# Fitting a nanobody to DNA polymerase III subunit gamma/tau

Exposed hydrophobic side chains surrounded by polar groups pose a double problem: a binder has to cover the greasy surface while replacing the hydrogen bonds of the water it displaces. Such a site lies on the helices of our target, DNA polymerase III subunit gamma/tau from a Chitinophagaceae bacterium, and the binder is a 117-residue nanobody. All structures and binding effects described here are computed, and none has been measured.

Target sequence, possibly a single domain: MEENALKQAWAEYILRLKEEKNPAAQPFELALLRIRDENSFEAVTANNIEKQFIEQDRNKLFAYLQGKLQNRFLQFSVIVEEKAENRPVIETTMTSKEQFLKMAEEYPLVRELKERLRLDLDY

Starting nanobody: QVQLQESGGGLVQPGGSLRLSCAASGSISSFLYMGWYRQAPGKQRELVAAISSGGYTVYADSVKGRFTISRDNAKNTVYLQMNSLKPEDTAVYYCTAREYDSRPDYWGQGTQVTVSS

A model of the two together, with the target as the first chain:
């Protein structure tokens, strides 16, 4: 499956949604497309809300893409890859241990030191 | 910086109803969508419902036909009407919102819903 052809068909579907004044167009704009093989790709979303918006339109999307790409063997899945910043925020207290663990997630060198030295932060 | 505040949780008998509210400190028309997740003790957080800025809604299969999500732009509030409540609906309910691009999602502190006889 050619990447530019997929991206173009996806963008055209988004334009159809906008022309129909369908408010679901924005979750499609946020999704990342990853080709897996000649007949399959993944739509990667940040969370289950975005996934559900795309999945709710799955049959129409699938029929459109099959026709546009001329690929009757087309398969796709919606994959959630949630980032750490999407977790519930607890603003009131962050201990020294929590601060260090957060640094370790953002800075690979700090994470490597934690693992190699087995730092005791009151585990 | 947008803050989300949930309210309306409580204790209710099976078959009862509750309405949850999520008030935003800013205009909710600037969000791509708002929604509700829930988490029961010892379980993973799960999607309940979401509503886009244009009013498009999604629901988890487990709540379809019983729960209704809605929004009031003038009050900057999203509602979750929960009818025909079951013990399985017992959880902490979290409000969430997404703005544009690389910004993190906003989350409320959660409101407890307990369905027990």

Numbering runs sequentially along each chain and follows no antibody scheme. At the start, the nanobody's Y33, Y37, L47 and A50 surround target I49, while Y33, A50, S52, Y56 and V58 meet target F53. The binder's R98 forms a salt bridge with target E50. Each step makes its replacements in the current lead, the best design so far, and is compared with it.

## Step 1: Y100R

Y100, in CDR3, only grazes target Q26. With arginine there, the design scores above the starting nanobody and becomes the current lead. R100 brushes target Q26 and D122 but makes no steady contact, so the contacts do not explain the gain.

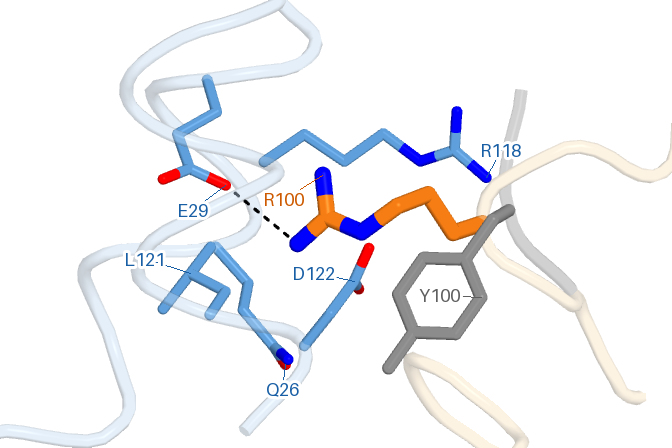
Y100R near target Q26, E29 and D122, with the old side chain in gray, the new one in orange and target residues in blue. Here and below, any dashes link polar atoms that lie close in one sampled model; the discussion ignores those that don't recur across predictions.

## Step 2: S52N

S52, in CDR2, rests against target F53. Asparagine is predicted to strengthen binding, and is carried forward. N52 keeps that contact and adds a hydrogen bond to the backbone of target P23, probably because its amide reaches farther than serine's hydroxyl. The pose shifts, and the binder's L32 gains a backbone hydrogen bond to target Q26.

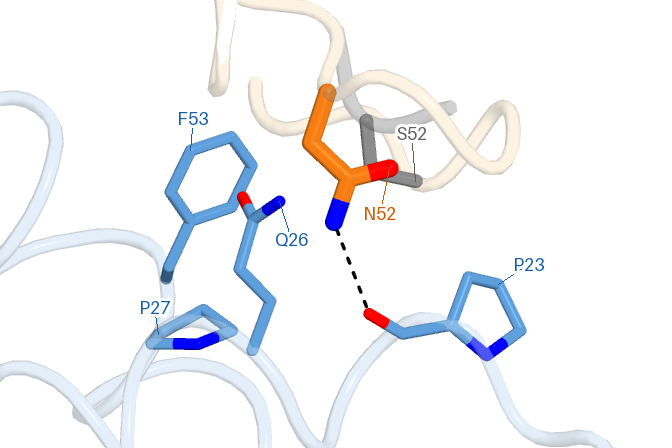
S52N with target P23, Q26, P27 and F53.

## Step 3: S102T

S102, in CDR3, has no lasting contact with the target. The threonine variant scores about level with the current lead, so serine stays. T102 does lie against target T93, but this small peripheral contact apparently adds little.

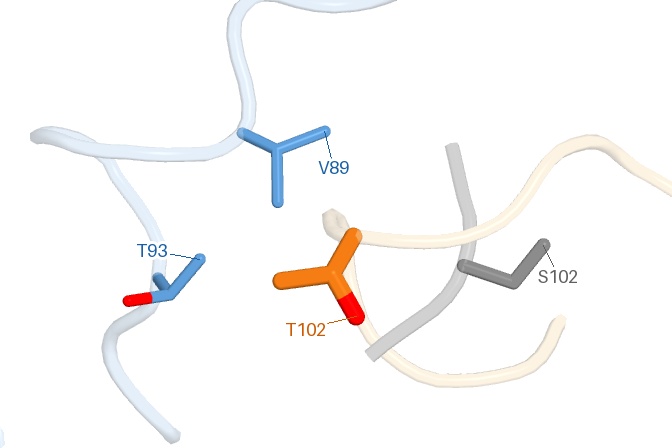
S102T beside target V89 and T93.

## Step 4: N52T

N52 touches target F53 and bonds to the backbone of target P23. Threonine is disfavored by the calculation and is not kept. It packs against target P27 and F53, but the bond to P23 disappears, as does the one from the binder's L32 to target Q26. Like serine, threonine seems too short to anchor the loop here.

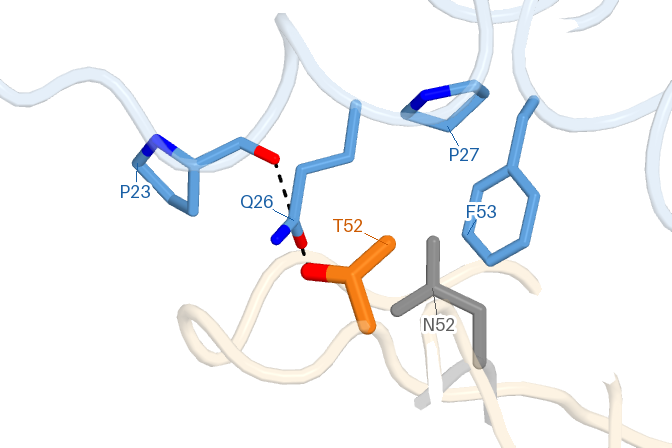
N52T with target P23, Q26, P27 and F53.

## Step 5: A50I

A50, in CDR2, sits against target I49 and F53. By the model, the isoleucine variant is far less likely to bind, and it is dropped. No reliable pose emerges. Alanine's methyl group probably fills the available space, so a larger side chain would hold the surfaces apart despite being hydrophobic.

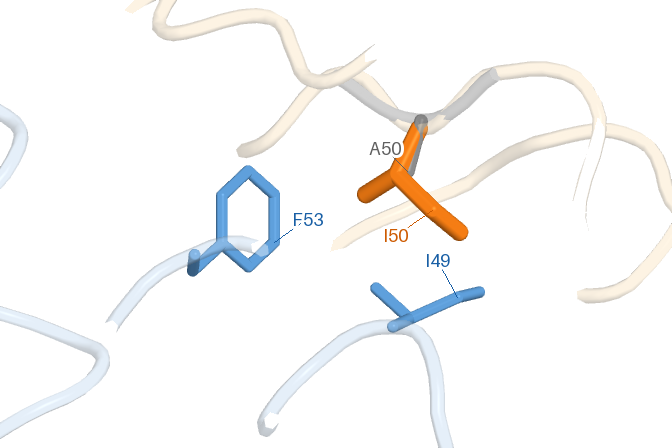
A50I placed on the earlier pose, beside target I49 and F53.

## Step 6: G54P

G54, in CDR2, lightly touches target P23. Proline scores far below the current lead, so glycine remains. P54 packs against target P23, but the pose moves: the binder's L32 loses target Q26's hydrogen bond and its contact with target L30, and A50 leaves target F53. Proline's ring may forbid a backbone shape that glycine allows.

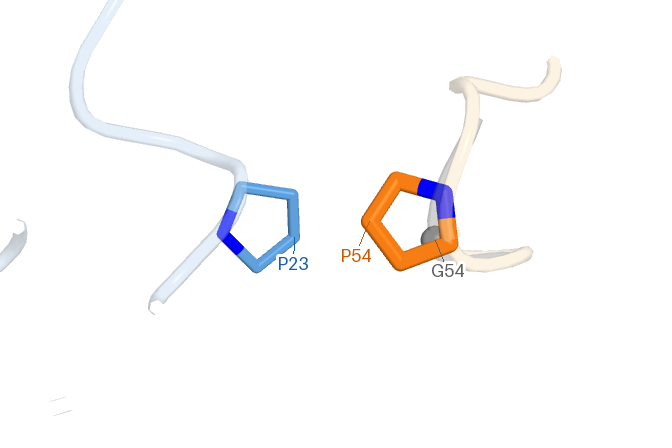
G54P next to target P23.

## Step 7: R100L

R100 has no stable partner on the target. Leucine is predicted to bind more weakly and is set aside. It finds no partner either, while the binder's D105 loses its hydrogen bond to target N47. The effect may be indirect, through the shape of CDR3.

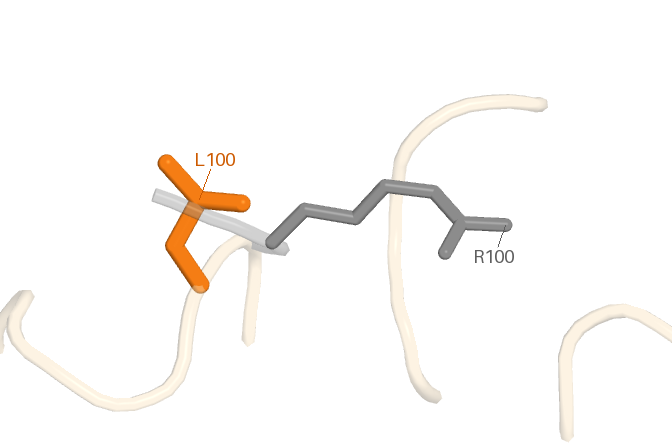
R100L, with no target residue close enough to draw.

## Step 8: Y56W and T96I

Y56, in CDR2, covers target P23, A24, F53 and Q56, and hydrogen-bonds to both Q56 and the F53 backbone. T96, in CDR3, just reaches target I49. The pair is strongly disfavored by the calculation and is discarded. With no dependable pose, the cause is unclear; either larger side chain might crowd the interface.

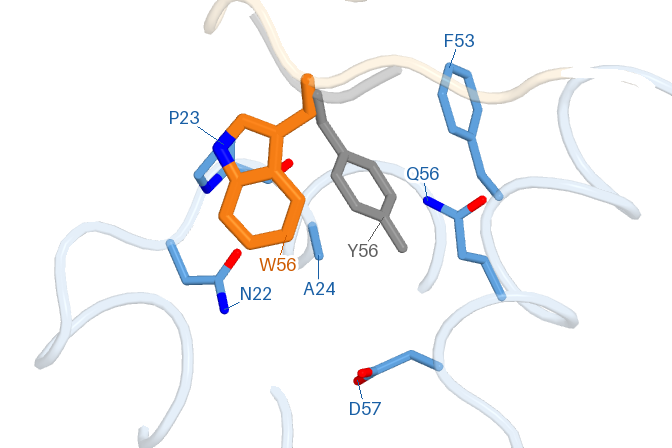
Y56W placed on the earlier pose, with target P23, A24, F53 and Q56.

## Step 9: G35E and T57E

G35, in CDR1, skims target I49, and T57, in CDR2, makes a backbone hydrogen bond to target Q56. The two glutamates are predicted to weaken binding greatly, and neither is kept. E57 retains the backbone bond and E35 presses on target I49. The pose shifts, costing the binder's L32 its links to target Q26 and L30, and Y33 its bond to target N47. Burying a charge against isoleucine is a plausible cause, though the replacements are not tested separately.

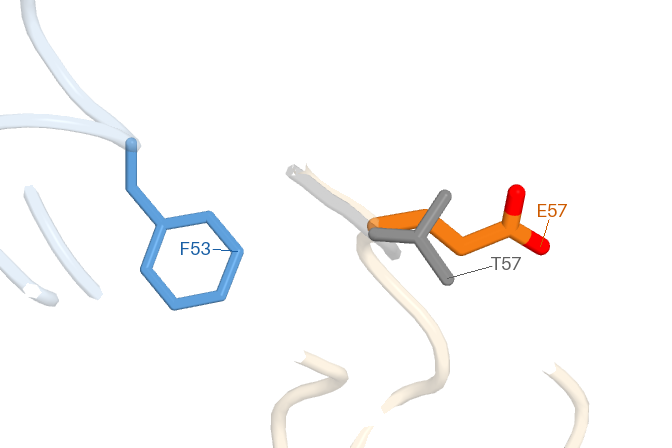
T57E near target F53.

## Step 10: Y56M

Y56 offers both a ring for packing and hydrogen bonds to target F53 and Q56. Methionine leaves predicted binding about unchanged, and the current lead stands. In a shifted pose, M56 still covers target P23, A24 and F53, without either hydrogen bond. A flexible hydrophobic chain can apparently fit well enough to do without them.

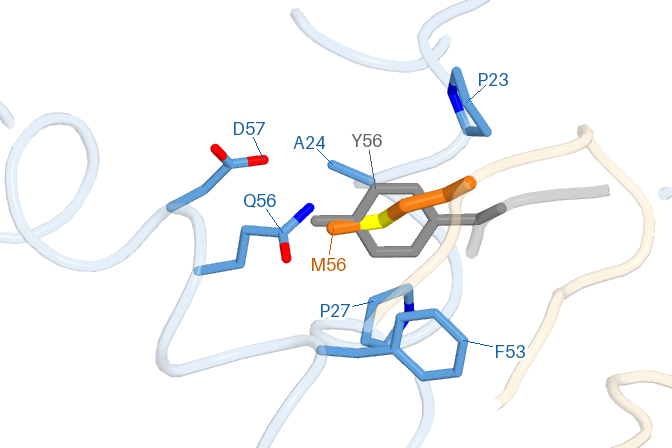
Y56M among target P23, A24, P27, F53 and Q56.

## Step 11: Y56F

This replacement removes only the hydroxyl from Y56, whose ring spans target P23, A24, F53 and Q56. The variant is predicted to bind much more weakly and is not adopted. The pose changes, and F56 meets only target N22 and P23. The binder's N52 gains packing on target P23, but Y33 leaves target F53 and L32 loses its links to target Q26 and L30.

Since methionine manages without a hydroxyl, what probably matters is staying seated on target A24 and F53. A rigid ring may need the hydroxyl to hold it there.

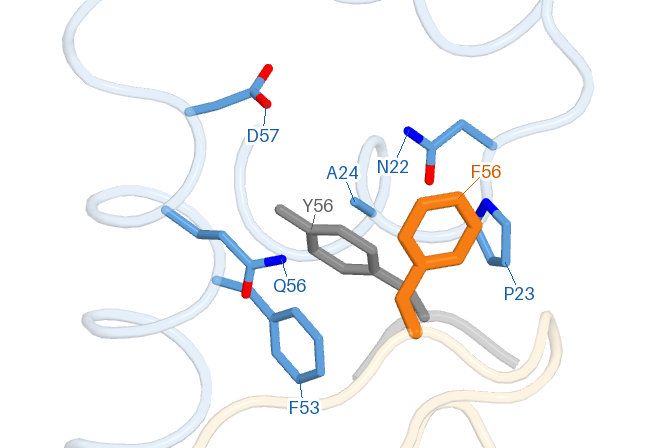
Y56F with target N22, P23, A24, F53 and Q56.

## Step 12: R100P

R100 lacks any persistent contact with the target. The calculation finds little to choose between proline and arginine, so R100 stays. P100 makes no steady contact either. A positive charge thus seems unnecessary here, and the contacts do not show why both residues fare better than leucine or the original tyrosine.

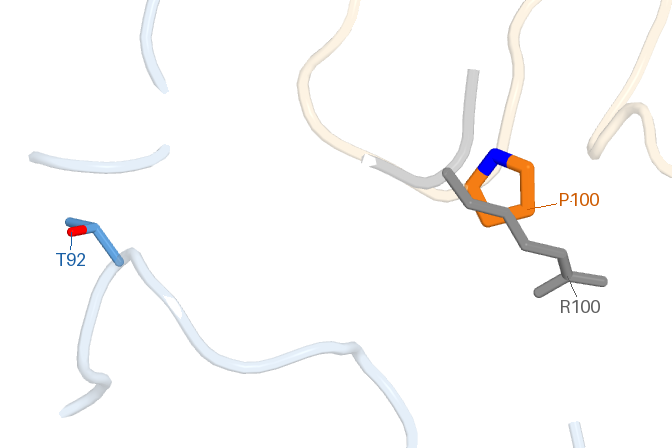
R100P near target T92.

## Step 13: Y56S and V58P

Y56 and its CDR2 neighbor V58 both lie on target F53 and Q56, with V58 also touching target Q52. The double variant scores far below the current lead and is rejected. It yields no trustworthy pose. Serine removes much of the packing surface and proline may distort the strand, but their effects cannot be separated.

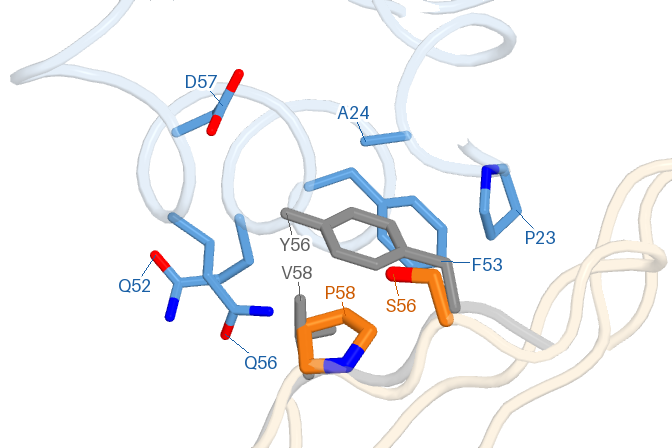
Y56S and V58P placed on the earlier pose, with target P23, A24, Q52, F53 and Q56.

## Step 14: T57W and D101S

T57 bonds through its backbone to target Q56, while D101, in CDR3, has no steady contact. Together the replacements make binding far less likely, by the model, and are dropped. W57 loses the bond and only grazes target F53 and Q56; S101 stays free. In the shifted pose, the binder's Y33 leaves target F53 and L32 loses its links to target Q26 and L30. Tryptophan's bulk is a reasonable suspect, though it is not tested alone.

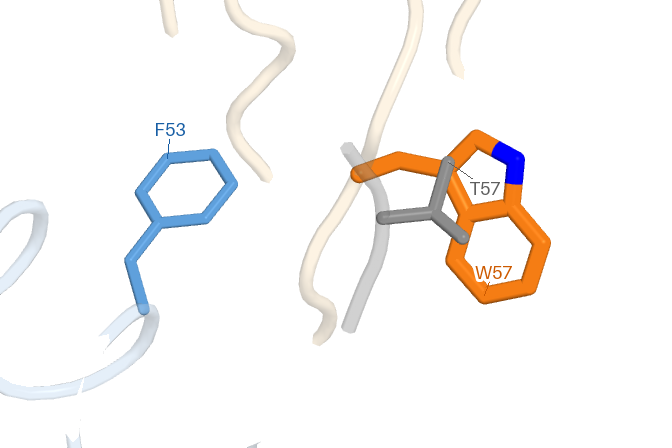
T57W near target F53.

## Step 15: G55P

G55, in CDR2, makes faint contact with target P23. Proline is heavily disfavored by the calculation, so glycine is retained. P55 has no stable contact, and the binder's L32 and Y33 suffer the same losses as in step 14. As at position 54, the turn probably needs backbone angles that proline cannot adopt.

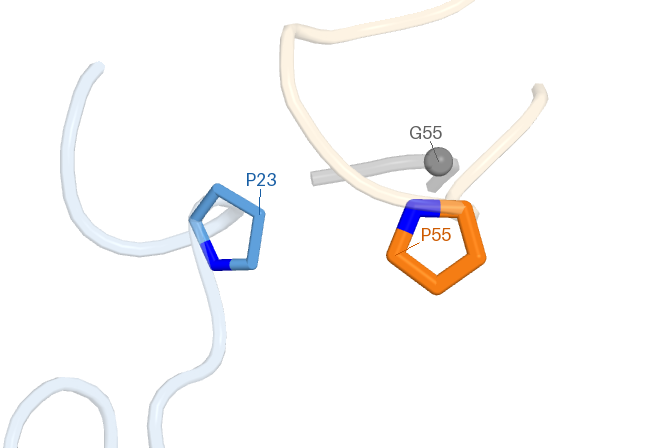
G55P beside target P23.

## Step 16: V58I

V58 nestles against target Q52, F53 and Q56. Isoleucine, just one carbon larger, is predicted to weaken binding sharply and is not kept. I58 touches target I49, Q52 and F53 but no longer Q56. The binder's Y33 loses target F53, and L32 loses its bond to target Q26. In a snug space, even a conservative replacement can apparently dislodge other contacts.

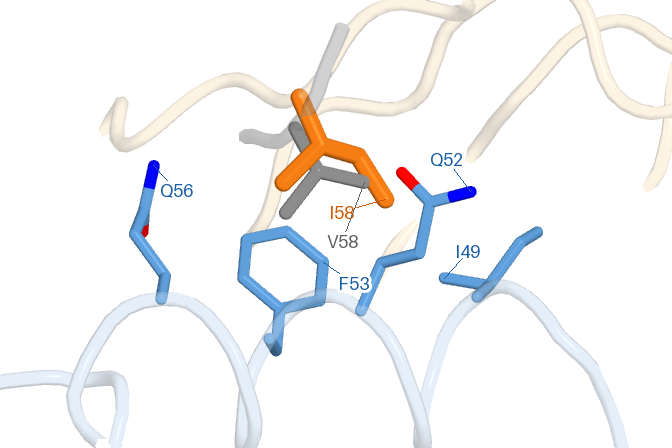
V58I with target I49, Q52, F53 and Q56.

## Step 17: I51V and Y56F

I51, in CDR2, scarcely touches target F53, whereas Y56 packs on it and bonds to its backbone. This combination scores far below the current lead, which is unchanged. V51 remains marginal, and F56 again moves to target N22 and P23, with the same losses at the binder's L32 and Y33 as in step 11. Y56F alone could account for the result, and I51V does not rescue it.

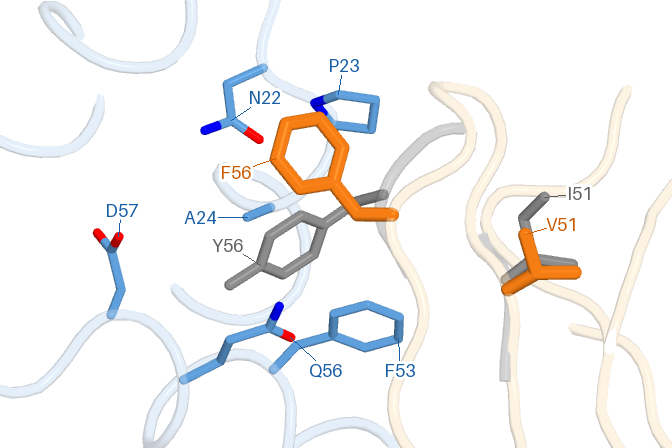
Y56F and I51V, with target N22, P23, A24, F53 and Q56.

## Step 18: T57I and D101G

T57 contributes a backbone hydrogen bond to target Q56, and D101 has no regular partner. The pair is predicted to bind more tightly and becomes the current lead. I57 preserves the bond, and G101 makes no steady contact. As the pose shifts, the binder's D105 trades its bond to target N47 for packing and a backbone bond with target N86. The binder's W107 also bonds to the backbone of target N86.

Isoleucine, branched like threonine, may suit the strand, and glycine may let CDR3 settle differently. Neither can be credited alone.

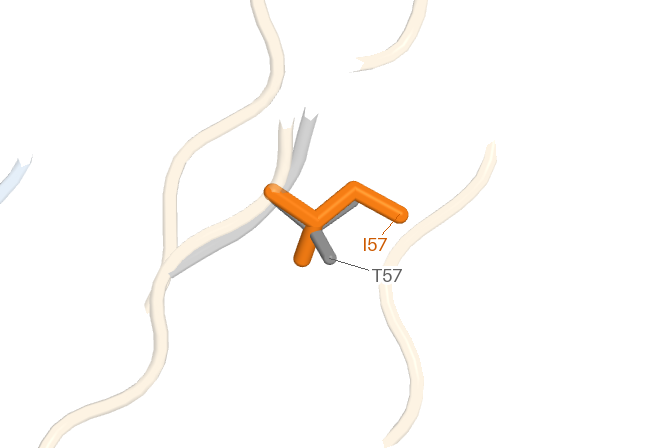
T57I, with no target residue close enough to draw.

## Step 19: D105I

D105, in CDR3, lies against target N86 and bonds to it through the backbone. Isoleucine is predicted to bind far more weakly, so aspartate stays. I105 keeps both contacts, and the binder's R98 gains packing on target L30 and E50. However, the binder loses the bonds from L32 to target Q26 and from Y37 to the target I49 backbone, along with Y33's contact with target F53. The local contacts do not explain this; aspartate may help organize CDR3.

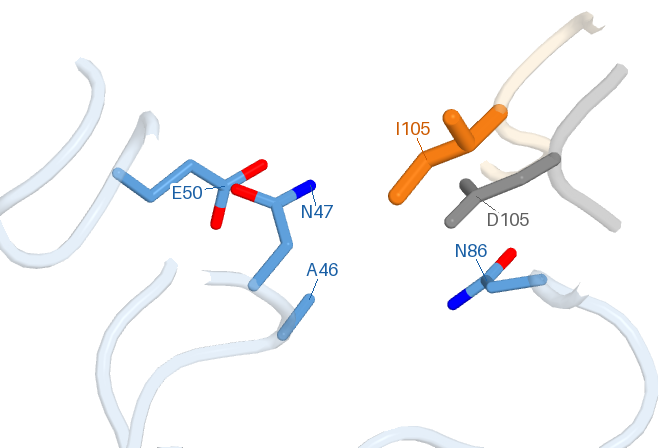
D105I with target A46, N47, E50 and N86.

## The resulting design

The best design overall comes from step 18 and carries S52N, T57I, Y100R and D101G. It scores far above the starting nanobody, and its interface is predicted with confidence.

Final sequence: QVQLQESGGGLVQPGGSLRLSCAASGSISSFLYMGWYRQAPGKQRELVAAINSGGYIVYADSVKGRFTISRDNAKNTVYLQMNSLKPEDTAVYYCTARERGSRPDYWGQGTQVTVSS

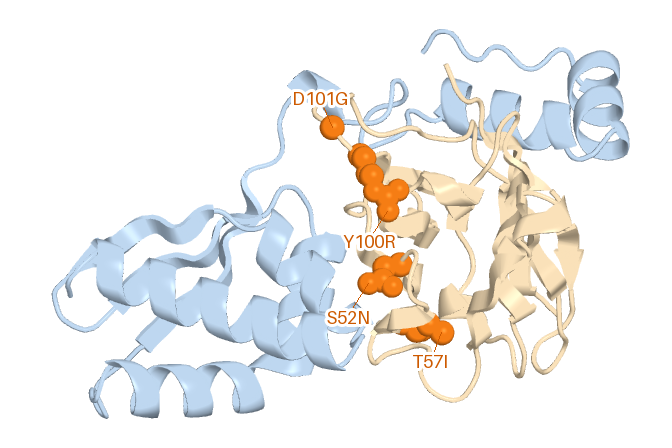
The whole final complex, with the target in pale blue, the binder in pale orange and side chains that differ from the start as orange spheres.

## What this target wants from a binder

The predictions favor a close fit around target I49 and F53, supplied by the binder's Y33, Y37, L47, A50, Y56 and V58. Position 50 suits a small alanine, and position 58 prefers valine to isoleucine. Position 56 needs a side chain that stays on target A24 and F53, as tyrosine and methionine do and phenylalanine does not.

Around this core, the predictions favor well-placed polar contacts. The binder's N52 reaches the target P23 backbone, L32 and S53 bond to target Q26, Y33 bonds to target N47 and E50, and R98 pairs with target E50. The backbone at position 57 holds target Q56, while D105 and W107 engage target N86. Further framework contacts, such as the salt bridge from the binder's R45 to target E82, appear in the final model but go untested.

The calculations argue against proline at binder positions 54 and 55, extra bulk at 50 and 58, leucine at 100 and isoleucine at 105. Positions 100 to 102 make little direct contact and seem to allow more variety. A new local contact is a poor guide by itself: the favored designs keep the binder's L32 bonded to target Q26 and its Y33 seated on target F53.